# Editing a nanobody against a Pseudomonas DUF1795 protein

The target is a DUF1795 domain-containing protein from Pseudomonas.

Target sequence: MSDNDRLKSRITFKSSEFFTFPETDEHYRATVKLTPSRLIRVTLSDFKASFTTQQVYEIATGLINAVISSFDHNHSKPDKSKVQSAHDHWTALILRHNPFGSHQTSDLLHVVSTGRNFLMEGALLDPEPMVEFGDGEEPIYEFQIRLDGQYVIMSFGWVSWSLRRSEAQWLAEQLWTAVFLATKPKAQINQERAKGVCAI

Starting nanobody, numbered sequentially along the chain: QVQLVETGGGLVQAGGSLRLSCAASGNTFGIFMMGWFRQAPGKQRELVAAIFSGGTTIYADSVKGRFTISRDNTKGSVYLQMNSLKPEDTAVYYCAALQFSGGFNSEDYWGRGTQVTVSS

A model of the two together, with the target as the first chain:
Amino acid sequence: MSDNDRLKSRITFKSSEFFTFPETDEHYRATVKLTPSRLIRVTLSDFKASFTTQQVYEIATGLINAVISSFDHNHSKPDKSKVQSAHDHWTALILRHNPFGSHQTSDLLHVVSTGRNFLMEGALLDPEPMVEFGDGEEPIYEFQIRLDGQYVIMSFGWVSWSLRRSEAQWLAEQLWTAVFLATKPKAQINQERAKGVCAI
Amino acid sequence: QVQLVETGGGLVQAGGSLRLSCAASGNTFGIFMMGWFRQAPGKQRELVAAIFSGGTTIYADSVKGRFTISRDNTKGSVYLQMNSLKPEDTAVYYCAALQFSGGFNSEDYWGRGTQVTVSS
């Protein structure tokens, strides 16, 4: 197998979009990337972290639920049983192609409602940090998704992004796409690349 | 609250084409993803193709390059163009939708299914 053939057969996914800081109208790059280790790397400006498929599934779910909730100022109280049931069904159907067997939903993220607001929070472990840590400890981010009017506020530790609905929806879609691709055999991804355009 | 109706299944020779349609009706606000799943006899139901409300698409590897999912946002209809059909594509095809209604409320909906049979 030539080096060019090996390069063509790499398992990669990368999707980027420019987001906007609402206070300054300055642009920053948002990137979702599937790594060779099947972790999903999220980049928001200078922030970079890697997540498991289970963590990303919950982040993406939180983002899209926040987007939907932002359209109704007289929000219904959350019914976590409905959310869990529907998500588990679709996730189980998508992840049936996962060669690693069934996965449990992460226990690190919890949904907390305060009536008129949407809140999802927890802690996320980055299993493949970009920077080596001295004691072998991995970064744990305090994570939050909440609403502030029409904006979806997403936080990792001390850094927050105010996401427009379209930005949050784009991010959720790329994260779900990355989860799907992370569960695919390598040969299936190479078949998509042979057509010259990877469907996201 | 959402009803999904599939049309376009049937019998076709190998190498042929079919186009499946799925019409969504009722309260369709907040549908995040629609798609097609299939179930062959003795096998588990599997994803064939899905399309997100923002336009992103996902395909199973076995159909990539032969099948195309698309959506008509004005009608709320989803289509699956199936080209270069093989006997292995024989299955009942189900339309499905995942809807979020805010406040962490979500529901999935399923059509009754339509038979696709590909003969040699």
């Amino acid at each position: 197998m030539s080096d060019n053939d090996r390069l063509k057969s790499r398992i990669t996914f990368k999707s980027s979009e420019f987001f906007t800081f609402p206070e300054t109208d300055e642009h920053y790059r948002a990137t979702v990337k599937l790594t060779p280790s099947r972790l999903i790397r999220v980049t928001l400006s200078d922030f970079k972290a890697s997540f498991t498929t289970q963590q990303v599934y919950e982040i993406a779910t939180g983002l899209i639920n926040a987007v939907i909730s932002s359209f109704d100022h007289n929000h219904s109280k959350p019914d976590k049983s409905k959310v869990q049931s529907a998500h588990d069904h679709w996730t189980a159907l998508i992840l049936r192609h996962n060669p690693f067997g069934s996965h449990q939903t992460s226990d690190l993220l919890h949904v907390v409602s305060t009536g008129r607001n949407f809140l999802m929070e927890g802690a996320l472990l980055d299993p493949e940090p970009m920077v080596e840590f001295g004691d072998g400890e991995e970064p744990i981010y305090e994570f939050q998704i909440r609403l502030d009017g029409q904006y979806v506020i997403m936080s990792f530790g001390w850094v927050s992004w105010s996401l427009r609905r379209s930005e949050a929806q784009w991010l959720a879609e790329q994260l779900w796409t990355a989860v799907f691709l992370a569960t695919k055999p390598k040969a299936q991804i190479n078949q998509e690349r042979a057509k010259g355009v990877c469907a996201i | 609250q959402v009803q999904l109706v599939e049309t376009g299944g049937g019998l076709v020779q190998a190498g042929g084409s079919l186009r499946l349609s799925c019409a969504a009706s009722g309260n369709t606000f907040g549908i995040f993803m629609m798609g097609w799943f299939r179930q062959a006899p003795g096998k588990q139901r599997e994803l064939v193709a899905a399309i997100f409300s923002g336009g992103t698409t996902i395909y199973a590897d076995s159909v990539k390059g032969r099948f195309t999912i698309s959506r008509d946002n004005t009608k709320g209809s989803v289509y699956l163009q199936m080209n270069s059909l093989k006997p292995e594509d024989t299955a009942v095809y189900y339309c499905a939708a995942l809807q979020f209604s805010g406040g962490f409320n979500s529901e999935d909906y399923w059509g009754r299914g339509t038979q696709v049979t590909v003969s040699s």

Every structure and outcome here is a computed prediction, and no binding was measured.

## Round 1: Leu98Ile + Phe100Leu + Phe104Leu

In the binder's CDR3, Leu98 rests on the target's Trp90, Phe100 on Ile64, Asn65 and His87, and Phe104 on a patch including Val111, Phe118 and Met120. Can other hydrophobic residues stand in?

The variant scores far below the template, the best design so far, and has no reliable pose. Shape may matter as well as hydrophobicity, though no single edit can be blamed.

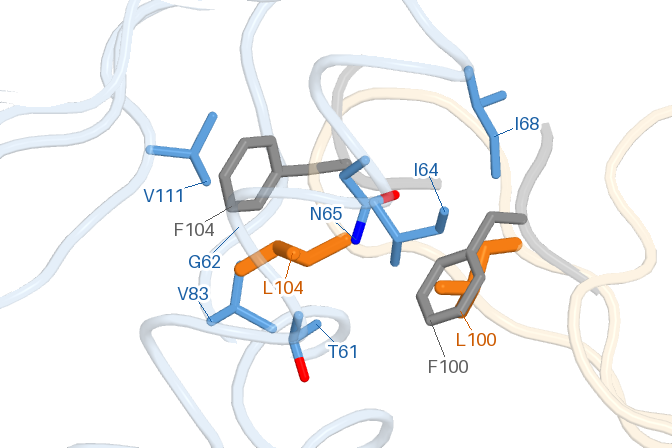
Phe104Leu and Phe100Leu near the target's Ile64, Asn65 and Val111, with old side chains gray, new ones orange and target residues blue. Throughout, dashed lines are the polar contacts of just the one model drawn; only those that persist from model to model count as bonds in the text.

## Round 2: Gly103Phe

Gly103 in CDR3 hydrogen-bonds through its backbone to the target's Ser69. Is there room for a ring?

The edit is expected to hurt. The binder's placement becomes uncertain, perhaps because a bulky hydrophobic group fits this part of the loop poorly.

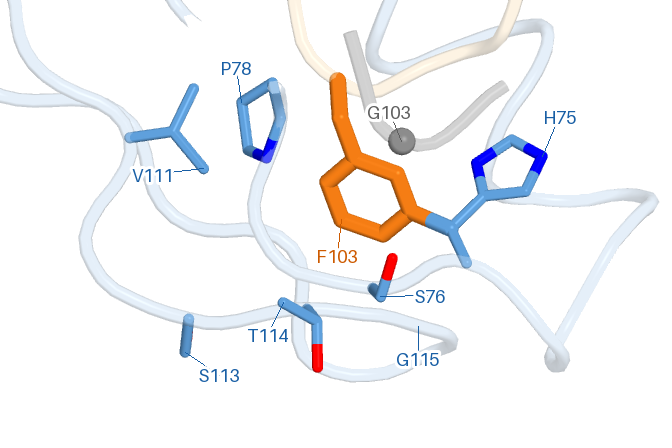
Gly103Phe near the target's His75, Ser76 and Thr114.

## Round 3: Phe32Tyr

CDR1's Phe32 lies against the target's helical residues Ile64, Glu173 and Trp176. How much can one hydroxyl matter?

It is predicted to be severely damaging, leaving no dependable pose. The hydroxyl may crowd the site or be buried without a partner.

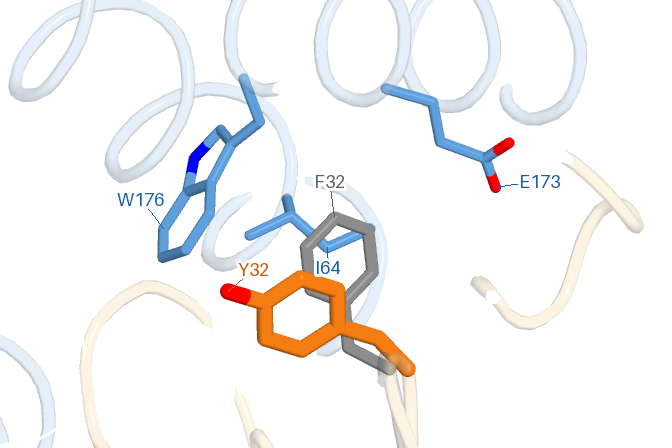
Phe32Tyr overlaid on the template's pose, beside the target's Ile64, Glu173 and Trp176.

## Round 4: Gly54Asn

The backbone of Gly54, in CDR2, hydrogen-bonds to the target's Glu173. What happens if it gains a polar side chain?

Asparagine scores far below glycine, and the complex cannot be modelled with confidence. The close approach to Glu173 may depend on glycine's small size or backbone freedom.

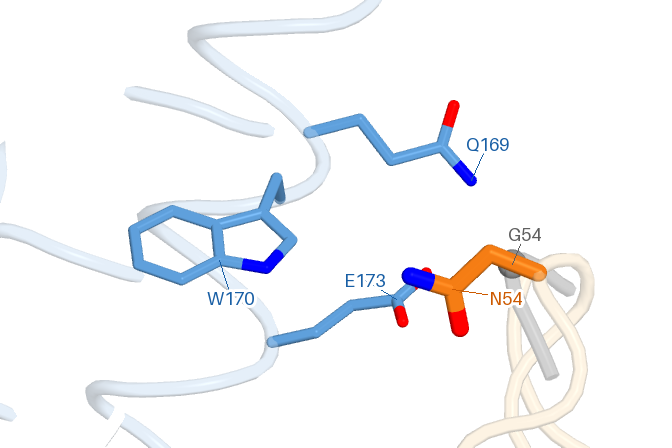
Gly54Asn overlaid on the template's pose, near the target's Gln169 and Glu173.

## Round 5: Gly54Thr + Gly55Leu + Ser101Ala

Beside Gly54 and its bond to the target's Glu173, Gly55 only grazes that glutamate, while CDR3's Ser101 brushes the target's Ile68. How does changing all three fare?

The set is predicted to be strongly deleterious, with no trustworthy pose. Losing Gly54 could suffice, as in round 4, but the other edits may contribute.

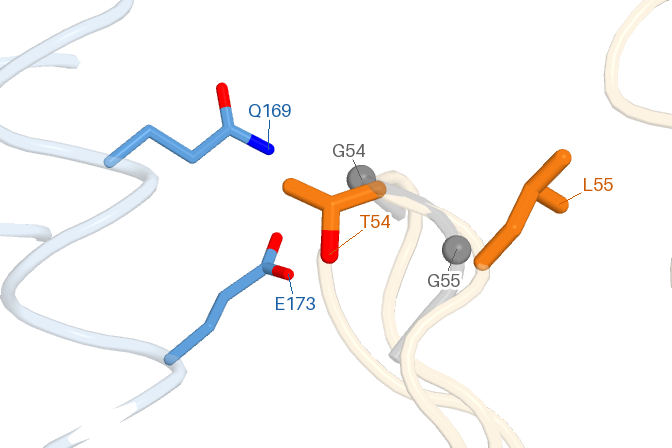
Gly54Thr and Gly55Leu overlaid on the template's pose, near the target's Gln169 and Glu173.

## Round 6: Phe52Arg

Phe52 in CDR2 covers the target's Glu173 and Trp176. Would a positive charge suit that acidic neighbor?

Arginine is expected to hurt badly. No convincing pose emerges, suggesting that the ring's flat packing is worth more than a possible salt bridge.

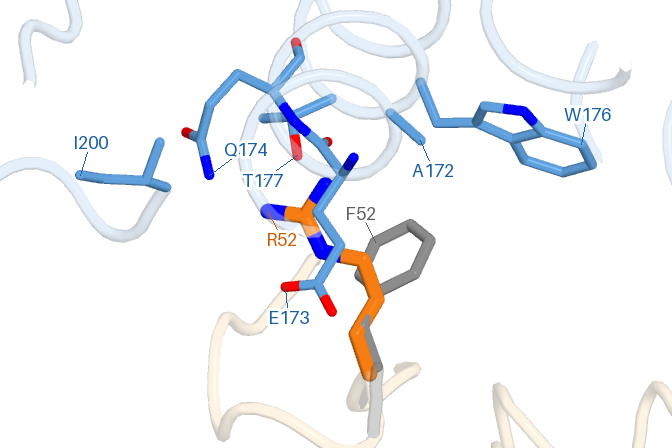
Phe52Arg overlaid on the template's pose, near the target's Glu173 and Trp176.

## Round 7: Phe29Lys + Phe100Pro + Ser101Arg

CDR1's Phe29 meets the target's Phe71. In CDR3, Phe100 sits on the target's Ile64, Asn65 and His87, and Ser101 skims Ile68. What do two positive charges and a proline bring?

They are predicted to be very damaging, and the docking becomes unreliable. Lost aromatic packing or a constrained CDR3 backbone could be responsible.

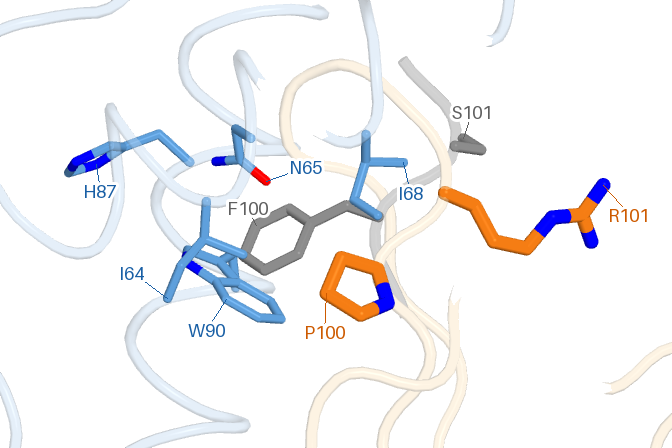
Phe100Pro and Ser101Arg near the target's Ile64, Asn65 and Ile68.

## Round 8: Leu98Thr

CDR3's Leu98 leans on the target's Trp90. Will a smaller, more polar residue do?

Threonine scores far below the template and yields no secure pose. It probably cannot reproduce leucine's hydrophobic fit against the indole ring.

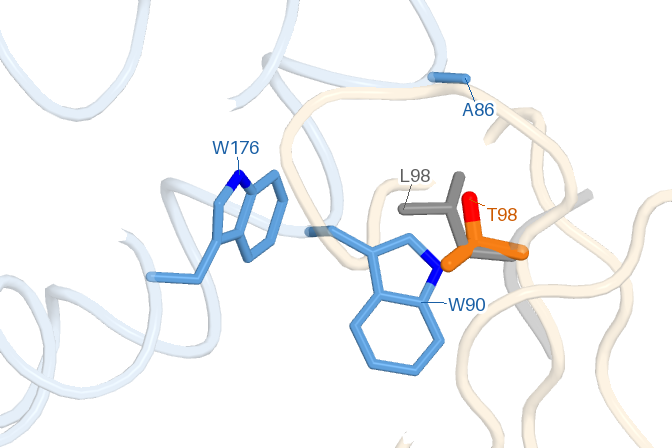
Leu98Thr overlaid on the template's pose, near the target's Trp90 and Trp176.

## Round 9: Ile58Trp

Ile58 in CDR2 contacts Phe180 on a target helix. How would an aromatic pair fare?

Tryptophan is predicted to be highly deleterious. The pose is left in doubt, plausibly because the indole is too large for this space.

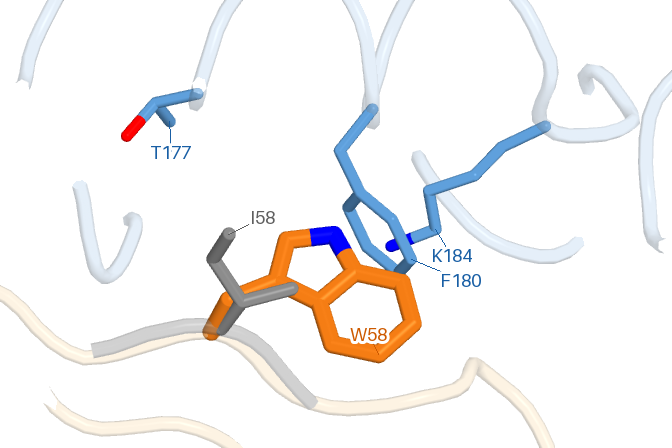
Ile58Trp overlaid on the template's pose, near the target's Thr177, Phe180 and Lys184.

## Round 10: Ala96Ser

At the base of CDR3, Ala96 touches the target's Trp90. What does a hydroxyl do here?

Serine is expected to help, and it enters the template. It has little contact with Trp90, but the binder's Gly102 gains backbone hydrogen bonds to the target's Asn65 and Ser69. The benefit may therefore come indirectly, from how the loop settles.

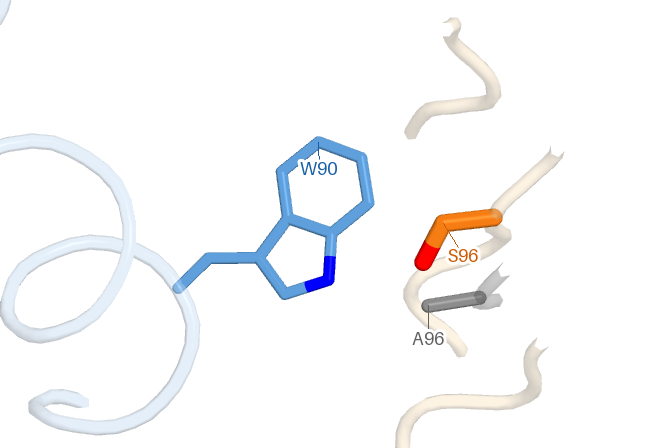
Ala96Ser beside the target's Trp90.

## Round 11: Met33Ile

CDR1's Met33 reaches the target's Trp90 and Trp176. What if it is shorter and branched?

The edit is predicted to be advantageous and is carried forward. Ile33 keeps only Trp90, and the binder's Gly102 loses its bond to the target's Ser69, so contacts do not explain the gain. A less flexible side chain may be cheaper to hold in place.

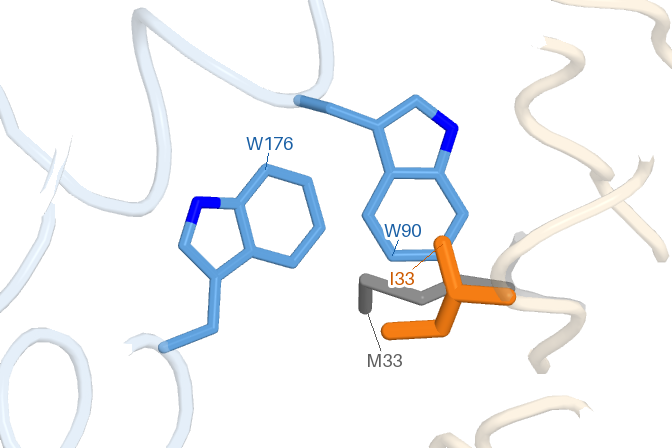
Met33Ile near the target's Trp90 and Trp176.

## Round 12: Phe104Met

CDR3's Phe104 now nestles against the target's Thr61, Gly62, Val111 and Met120, its backbone bonded to Asn65. Does this site need a ring?

Methionine is predicted to be neutral, and the template keeps Phe104. Met104 lacks the backbone bond but packs against Thr61, Asn65 and Val111, so a flexible hydrophobic chain seems an adequate substitute.

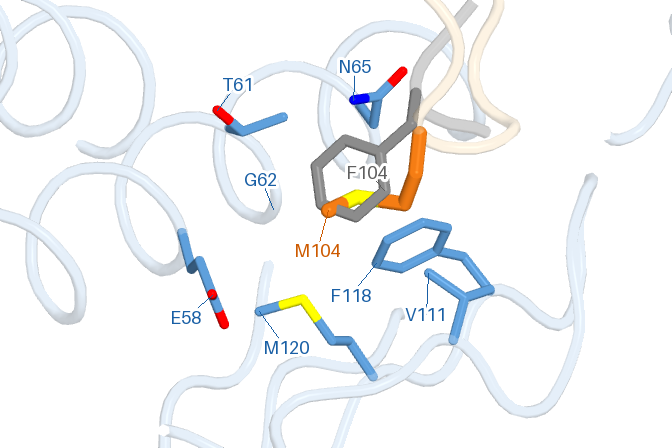
Phe104Met near the target's Thr61, Asn65, Val111 and Met120.

## Round 13: Phe52Thr + Gly55Lys + Phe100Asn

In CDR2, Phe52 lies on the target's Glu173 and Trp176, and Gly55 grazes Glu173. CDR3's Phe100 contacts the target's Thr61, Ile64 and Asn65. Can polar residues take these places?

The trio scores far below the template, with no credible pose. Removing both rings likely costs too much packing, though the lysine's share is unknown.

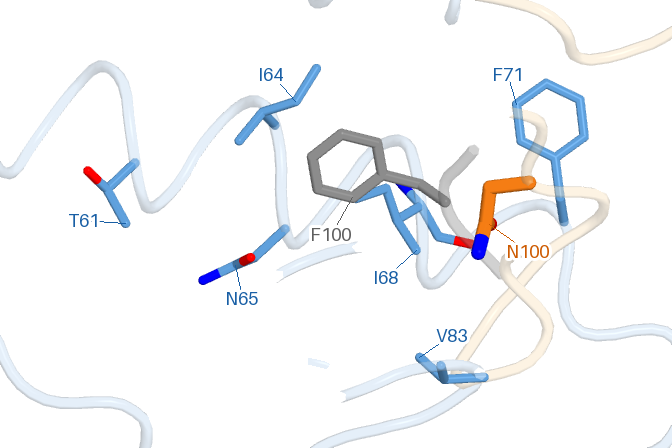
Phe100Asn near the target's Thr61, Ile64 and Asn65.

## Round 14: Phe52Leu + Ile58Met + Leu98Lys

The binder's Phe52 rests on the target's Glu173 and Trp176, Ile58 on Thr177 and Phe180, and Leu98 on Trp90 and Trp176. How do two hydrophobic swaps and a lysine fare?

Together they are expected to hurt greatly, and the pose is unresolved. Burying a charge among tryptophans is one plausible cause, and losing the ring of Phe52 is another.

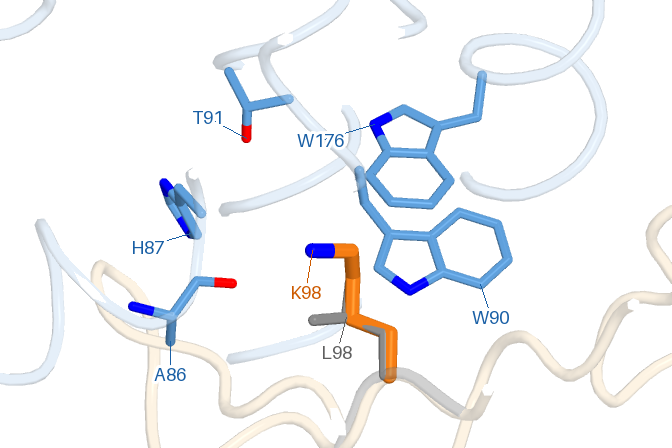
Leu98Lys overlaid on the template's pose, near the target's Trp90 and Trp176.

## Round 15: Gly54Phe + Gly103Ile + Asp108Asn

The backbones of the binder's Gly54 and Gly103 bond to the target's Glu173 and Asn65, respectively, while CDR3's Asp108 bonds to His89. What follows from adding bulk and removing a charge?

The combination is predicted to be heavily damaging and cannot be placed reliably. Crowding at either glycine would fit rounds 2 and 4, and the effect of Asn108 cannot be separated.

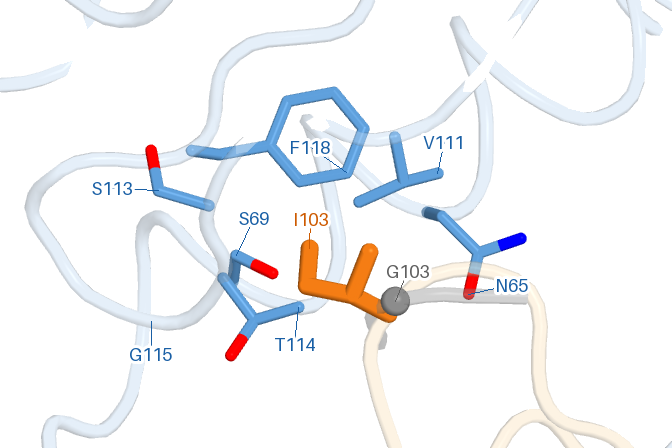
Gly103Ile overlaid on the template's pose, near the target's Asn65, Ser69 and Thr114.

## Round 16: Ile33Val

CDR1's Ile33 sits against the target's Trp90. Does one carbon fewer matter?

Valine is predicted to be tolerated, scoring level with the template, which retains isoleucine. Val33 still reaches Trp90, so a compact branched side chain appears sufficient.

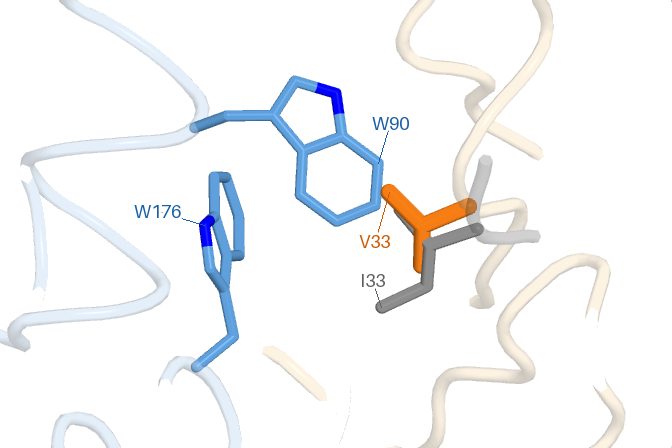
Ile33Val near the target's Trp90 and Trp176.

## Round 17: Phe29Tyr + Gly102Ser + Asp108Phe

The binder's Phe29 packs against the target's Phe71, Gly102 makes a backbone bond to Asn65, and Asp108 bonds to His89. What do two hydroxyls and a new ring offer?

This variant scores below the template. Ser102 bonds to the target's Asp72 and Ser76, and Phe108 lies on His89, Trp90 and Leu93. However, Tyr29 hardly reaches Phe71 and the original hydrogen bonds disappear. The binder's Ser96 also loses the packing and hydrogen bond it has by now formed with Trp90. These losses seem to outweigh the gains.

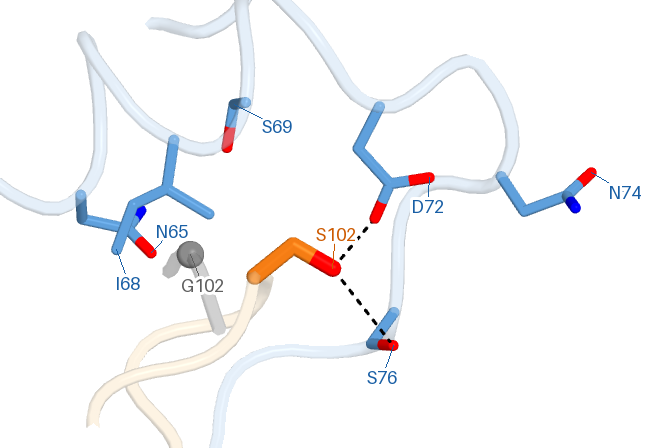
Gly102Ser near the target's Asn65, Asp72 and Ser76.

## Round 18: Ser101Trp + Gly103Asp + Phe104Met

In CDR3, the backbone of Ser101 bonds to the target's His75, and those of Gly103 and Phe104 to Asn65. Phe104 also covers the target's Thr61, Gly62, Val111 and Met120. Can this stretch take an indole, an acid and a methionine?

The set is predicted to be beneficial and becomes the template. The pose shifts, laying Trp101 along the target's loop from His75 to Pro78. Asp103 forms a salt bridge with Lys77, Met104 occupies the patch around Val111 and Phe118, and both keep their backbone bonds to Asn65.

The binder's Asn27 and Phe29 also engage that loop, and Gly102 regains its bond to Ser69, although Asn105 leaves the target's Pro78 and Asp108 loses its earlier bond to His89. Since Phe104Met alone is neutral, the new loop contacts are the likelier source of the gain, but neither other edit is isolated.

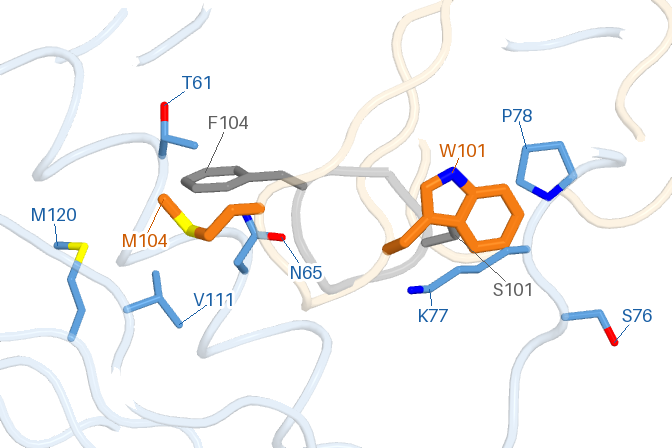
Phe104Met and Ser101Trp near the target's Asn65, Lys77, Pro78 and Val111.

## The resulting design

The best design carries Met33Ile + Ala96Ser + Ser101Trp + Gly103Asp + Phe104Met. It scores far above the start, with a confidently predicted interface.

Final sequence: QVQLVETGGGLVQAGGSLRLSCAASGNTFGIFIMGWFRQAPGKQRELVAAIFSGGTTIYADSVKGRFTISRDNTKGSVYLQMNSLKPEDTAVYYCSALQFWGDMNSEDYWGRGTQVTVSS

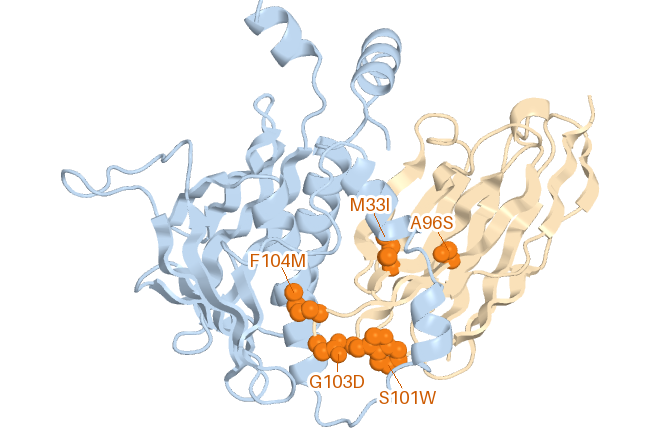
The whole final complex, with the target pale blue, the binder pale orange and side chains that differ from the start as orange spheres.

## What this target wants

The predictions favor closely fitted hydrophobic side chains on the target's helices. The binder's Phe32 and Phe52 cover Glu173 and Trp176, Ile58 meets Phe180, and Phe100 meets Ile64. The target's Trp90 is surrounded by Leu98, isoleucine or valine at 33, and the framework's Phe37 and Leu47, with a small serine preferred at 96.

The favored polar contacts come from the binder's Gly54 and Thr56 to the target's Glu173, and from the CDR3 backbone to Asn65 and Ser69. Binder position 104 accepts phenylalanine or methionine. Tryptophan at 101 and aspartate at 103 are favored in combination with Met104, where they engage the target's loop around Lys77.

The predictions argue against replacing the binder's Gly54, adding hydrophobic bulk at 103, putting tryptophan at 58, or introducing polar groups at 32, 52 or 98.